Substitutions in a nanobody against an Erwiniaceae DUF2622 protein

The target was a DUF2622 domain-containing protein from Erwiniaceae, possibly just one domain of it: MADFTVRVELHDATSQDYENLHQVMTSSGFQRSIISTEGIRYNLPEAEYDFSSESLGLESVLDKAIALVNSITNNRSIFITQSKGRMWVGLKKSA

The starting nanobody, numbered sequentially along its chain: DVQLVESGGGLVQPGGSLRLSCAASESLSRINNLAWYRQGPGEQRELVAVITSSGSTVYADSVKGRFTISRDNAKNMVYLLMSNLRPEDTAVYYCNRNVRSPWGQGTQVTVSS

All structures and binding effects described here are computed predictions that experiments would have to confirm.

The starting nanobody served as the template, the best design so far, for T52I. Its Thr52, in CDR2, only grazed target Ala67. The design ranked worse. It had no reliable pose, and so faint an original contact does little to explain the loss.

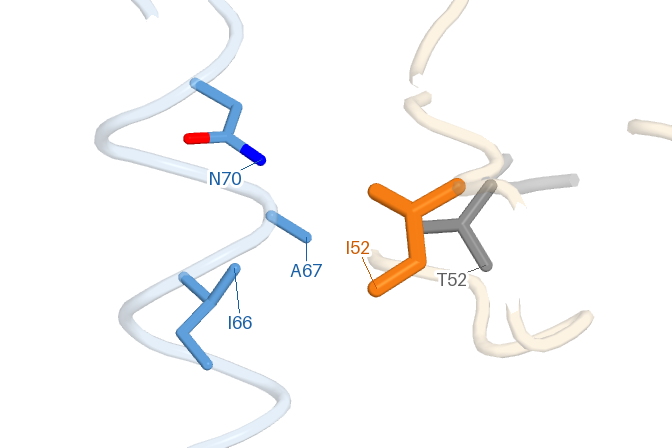
T52I near target Ile66, Ala67 and Asn70, with the old side chain in gray, the new one in orange and target residues in blue. In every panel, a dashed line is a polar contact in that particular model; the discussion ignores those that don't recur across predictions.

The next design combined N33H and R100Q. In CDR1, Asn33 hydrogen-bonded to the backbone of target Ala67 and lay against Asn70. In CDR3, Arg100 formed a salt bridge with target Asp17 and both hydrogen-bonded to and rested on Thr73. Predicted affinity was far lower. The binder could not be placed with confidence, and either substitution might have been responsible.

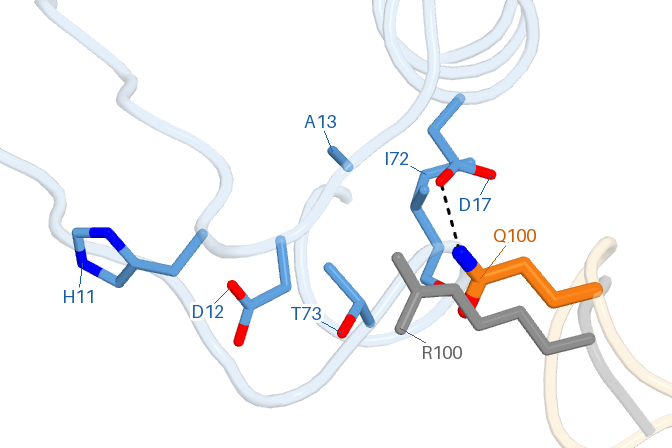
R100Q with target Asp12, Asp17 and Thr73.

N33D alone replaced the amide that bonded to the target's Ala67 backbone with a carboxylate. This was predicted to weaken binding greatly, and no dependable pose emerged. Aspartate is nearly the shape of asparagine but cannot donate a hydrogen bond to a backbone carbonyl, which probably mattered here.

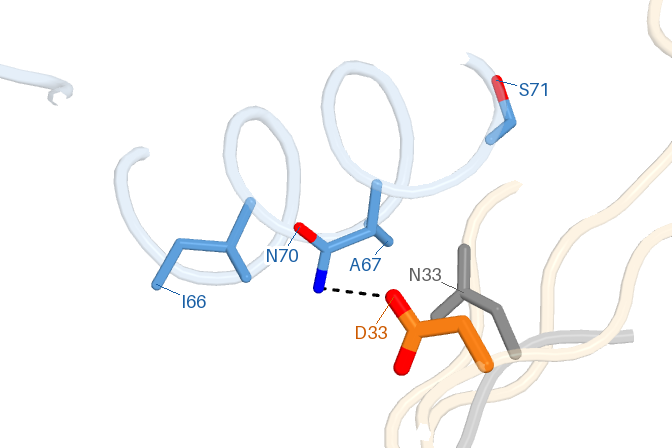
N33D beside target Ala67, Asn70 and Ser71.

T52L and R100I together changed the threonine at the edge of target Ala67 and the arginine that engaged Asp17 and Thr73. The design ranked far worse, with an uncertain placement. Isoleucine can form neither of arginine's polar links, although their loss cannot be separated from the effect of Leu52.

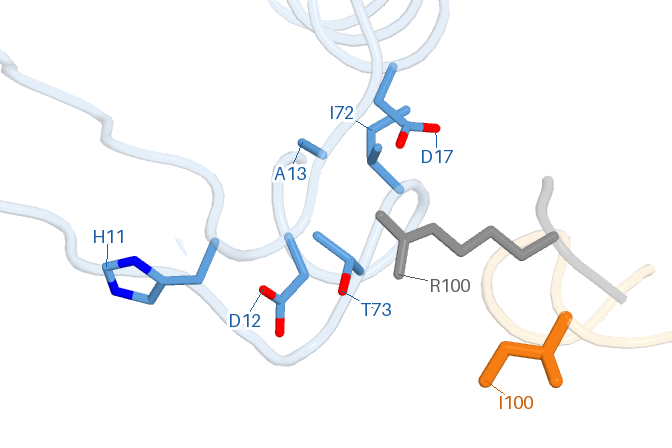
R100I laid onto the earlier design's pose, near target Asp17 and Thr73.

N98F altered a CDR3 asparagine that sat against target Ser71 and Ile72. The modelled interaction got much weaker. Without a trustworthy pose, one can only infer that a large nonpolar ring suited this spot less well than a compact amide.

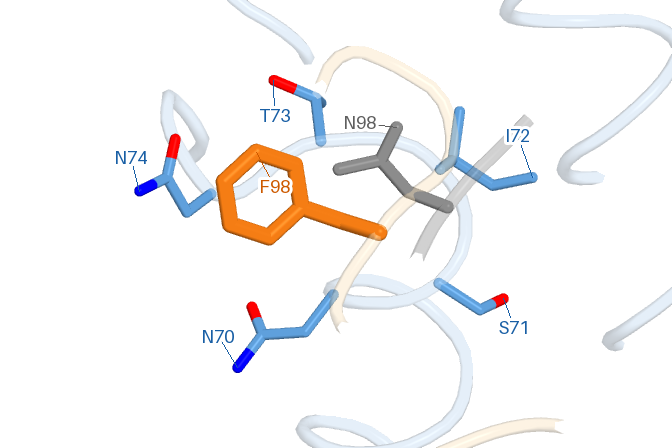
N98F among target Asn70, Ser71, Ile72 and Thr73.

N33Y was paired with R100K, changing the binder's links to target Ala67 and Asn70 and to Asp17 and Thr73. This design was predicted to bind far more weakly and had no convincing pose. Lysine kept the positive charge, but the pairing left open whether it could stand in for arginine.

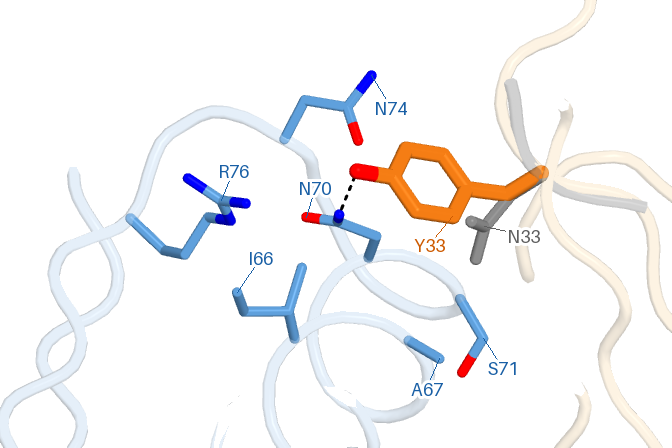
N33Y near target Ala67, Asn70 and Ser71.

Y59L and V99L came together. Tyr59 in CDR2 hydrogen-bonded through its backbone to target Ser28, while Val99 in CDR3 made a backbone-to-backbone bond with target Ser71 and leaned on Ile72. The design ranked worse, and its pose was unresolved. Leucine could in principle keep both backbone bonds, so side-chain fit at one or both positions was the likelier problem.

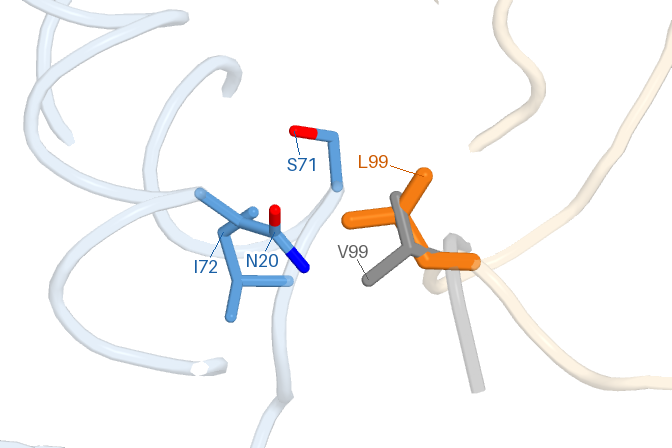
V99L with target Asn20, Ser71 and Ile72.

R100H, on its own, exchanged the arginine that reached target Asp17 and Thr73 for histidine. Predicted affinity was about unchanged. His100 hydrogen-bonded to Asp17 but lost the salt bridge and the Thr73 contacts. A polar link to the aspartate apparently sufficed in this template, though the design was not carried forward.

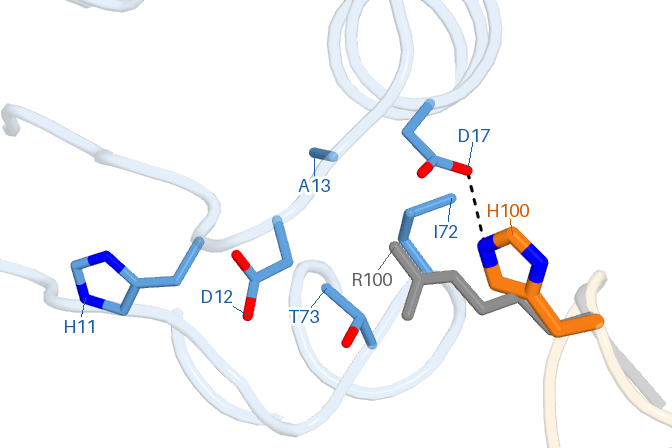
R100H facing target Asp17 and Thr73.

V58Q changed a CDR2 valine that nestled against target Lys64 and Leu68. The design ranked far worse and gave no reliable pose. Leucine and the hydrocarbon stem of lysine offer a greasy surface, probably a poor home for a longer side chain with a polar tip.

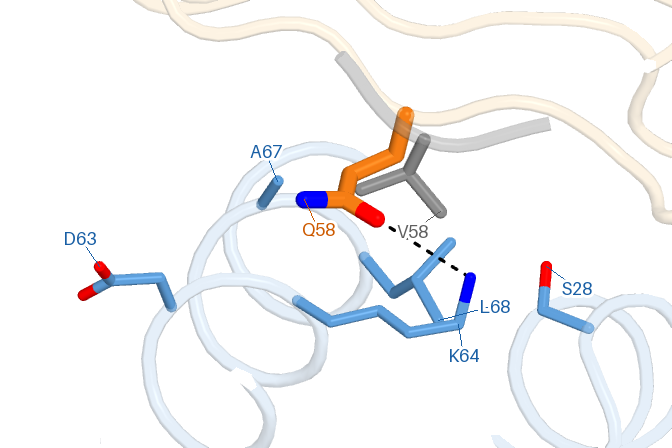
V58Q beside target Lys64, Ala67 and Leu68.

N98L replaced the asparagine on target Ser71 and Ile72 with a nonpolar residue of similar size. Predicted affinity was much lower, and the placement was again doubtful. Taken with phenylalanine, this suggested that the amide's polarity mattered, perhaps for shaping CDR3, since it made no evident hydrogen bond to the target.

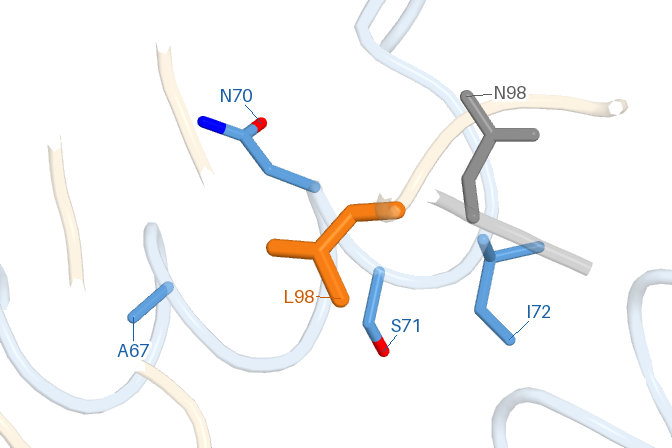
N98L laid onto the earlier design's pose, near target Ser71 and Ile72.

S29A in CDR1 and S56F in CDR2 replaced serines that had no lasting contact with the target. The modelled interaction got stronger, and this design became the template. Ala29 still made no steady contact, whereas Phe56 lay across target Asp63, Lys64 and Ala67. Covering that stretch of helix with a ring was a plausible source of the gain, although this pair alone could not establish it.

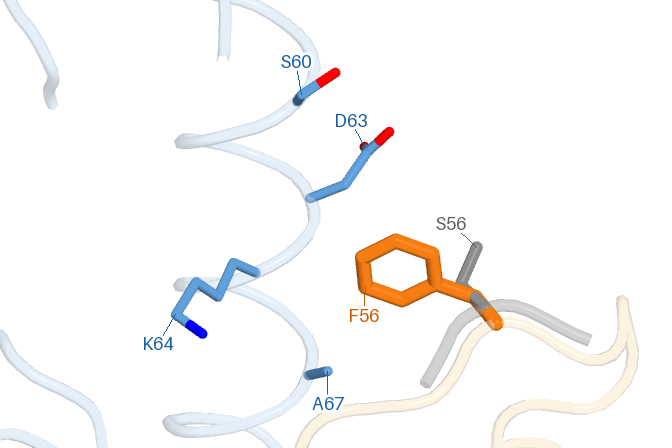
S56F with target Asp63, Lys64 and Ala67.

R100H was then made in the new template, where Arg100 hydrogen-bonded to the backbone of target Asp12 as well as engaging Asp17 and Thr73. The design ranked worse. As before, histidine kept only a hydrogen bond to Asp17. Arginine had more to lose in this setting, which may explain why a previously neutral substitution now carried a cost.

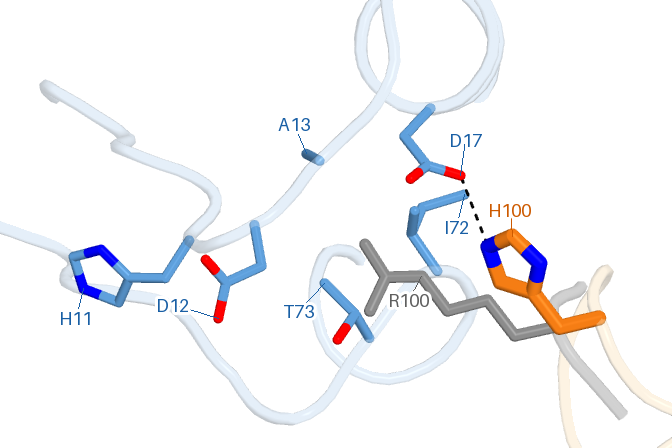
R100H near target Asp12, Asp17 and Thr73.

V50I lengthened a CDR2 side chain that rested on target Ala67. The design was predicted to bind more tightly and took over as the template. Ile50 kept that contact and also reached target Leu68. Its extra carbon probably filled space over the nonpolar helix face while preserving valine's branched shape.

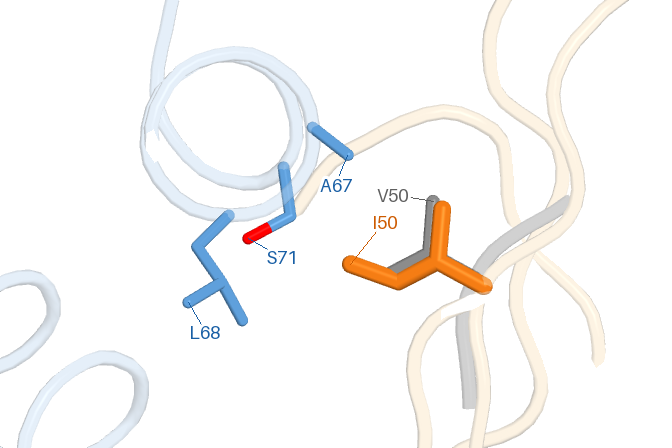
V50I against target Ala67, Leu68 and Ser71.

V99A trimmed the valine that touched target Ile72 and shared a backbone bond with Ser71. Predicted affinity was lower. The binder adopted a different pose, in which Ala99 merely brushed target Thr26, Ser27 and Gly29. Valine's contact with Ile72 may have helped hold the loop where its backbone bond could form.

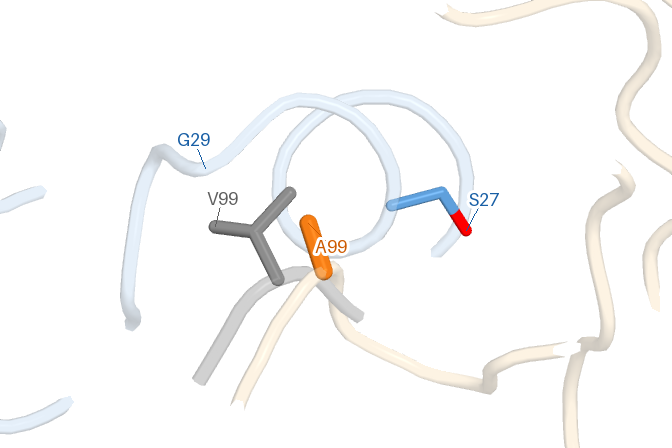
V99A with the old binder laid onto the new pose, near target Ser27 and Gly29.

N32F changed a CDR1 asparagine that only skimmed target Asn70. The substitution was predicted to weaken binding. Phe32 did settle against Asn70, but the binder's neighboring Asn33 stopped packing there. The ring seems to have displaced an existing contact with a less useful one.

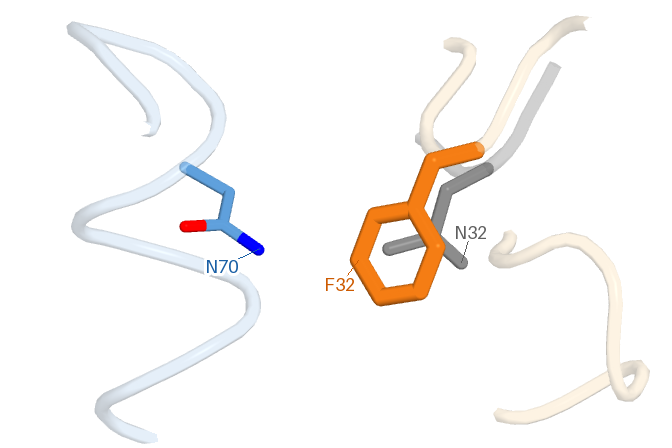
N32F next to target Asn70.

N33Y, now alone, replaced the asparagine that bonded to the target's Ala67 backbone and lay against Asn70. The design ranked far worse. Tyr33 touched both residues and hydrogen-bonded to Asn70, but the bond to the Ala67 backbone was gone. As with aspartate, the result pointed to that particular bond, for which other contacts apparently could not compensate.

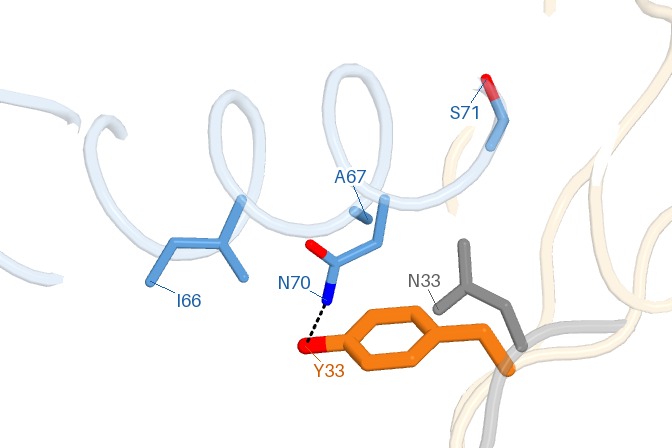
N33Y with target Ala67, Asn70 and Ser71.

F56S restored the original serine in place of the ring covering target Asp63, Lys64 and Ala67. The modelled interaction got weaker. Ser56 had no steady contact, and the binder's Asn33 also lost its packing against target Asn70. Because Ala29 stayed in place, this reversal isolated a benefit from Phe56, which may also have steadied the nearby interface.

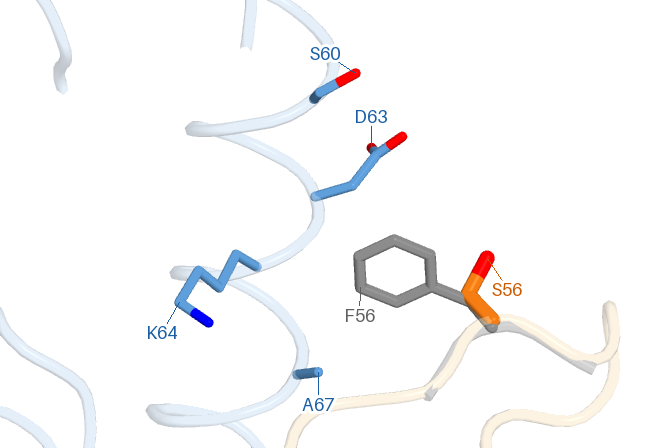
F56S near target Asp63, Lys64 and Ala67.

G55L added a side chain at a CDR2 glycine that made no persistent target contact. Predicted affinity was higher, and the design became the template. Leu55 had no steady contact either, and the binder's framework Tyr37 lost its hydrogen bond to the backbone of target Ser71. The contacts do not explain the gain, though leucine may have restricted the loop's flexibility.

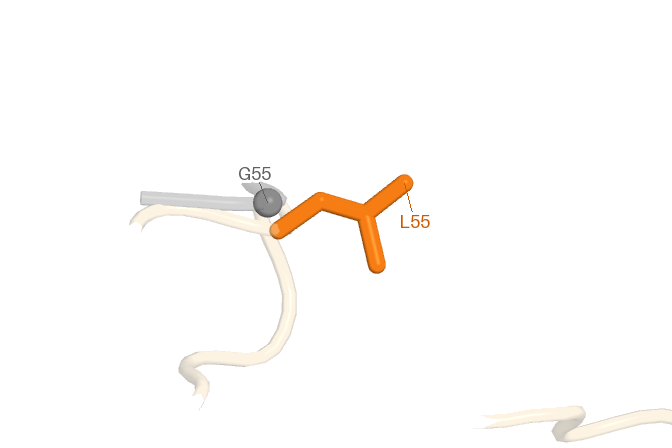
G55L, with no target residue close enough to be drawn.

N33S and R100N shortened the residues that held target Ala67 and Asn70 at one site and Asp17 and Thr73 at the other. The design was predicted to bind much more weakly. It took a different pose, with Ser33 touching target Gln23 and hydrogen-bonding to Ser27, and Asn100 hydrogen-bonding to target Gln31. Changing both polar anchors probably destabilized the original arrangement, but their separate shares are unknown.

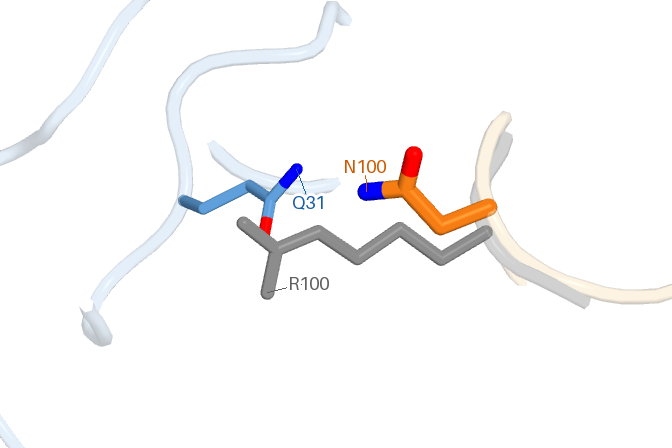
R100N with the old binder laid onto the new pose, near target Gln31.

The best design overall carried S29A, V50I, G55L and S56F. It ranked far better than the start, and its predicted interface was of moderate confidence.

Its sequence: DVQLVESGGGLVQPGGSLRLSCAASESLARINNLAWYRQGPGEQRELVAIITSSLFTVYADSVKGRFTISRDNAKNMVYLLMSNLRPEDTAVYYCNRNVRSPWGQGTQVTVSS

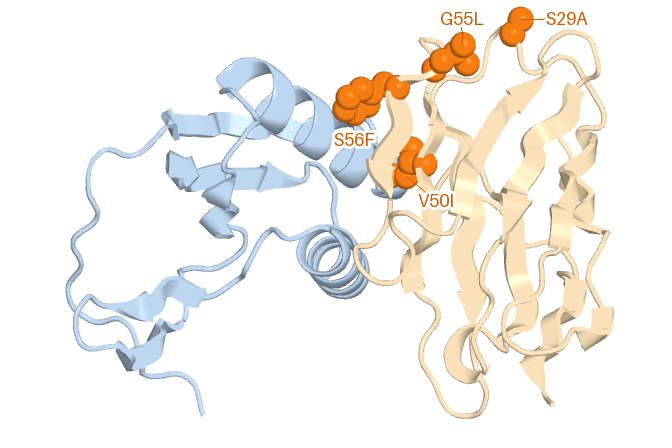
The whole final complex, with the target in pale blue, the binder in pale orange and side chains that differ from the start as orange spheres.

For this target, the predictions favor nonpolar coverage of the helix face formed by Asp63, Lys64, Ala67 and Leu68, supplied by the binder's Ile50, Phe56 and Val58. Beside that patch they favor precise polar contacts: binder Asn33 bonding to the target's Ala67 backbone, and the long, positively charged Arg100 reaching target Asp17 and Thr73. CDR3 did best with a small amide at 98, against target Ser71, and valine at 99, bonding to the Ser71 backbone and touching Asn20 and Ile72. Leu55 helped for unclear reasons, and Ala29 was never tested alone.

The binder's Leu47 on target Val24, Tyr59 at Ser28, and Asp61 at Ser27 and Ser28 completed the interface, although none was changed in isolation. Binder Lys64 remained close to the like-charged target Lys64, a possible repulsion that went untested. The predictions argue against replacing Asn33, putting nonpolar residues at 98, glutamine at 58 or isoleucine at 52, shrinking Phe56 or Val99, and adding a ring at 32. Added bulk on the target was favored where it extended the nonpolar patch and left the polar anchors at 33 and 100 intact.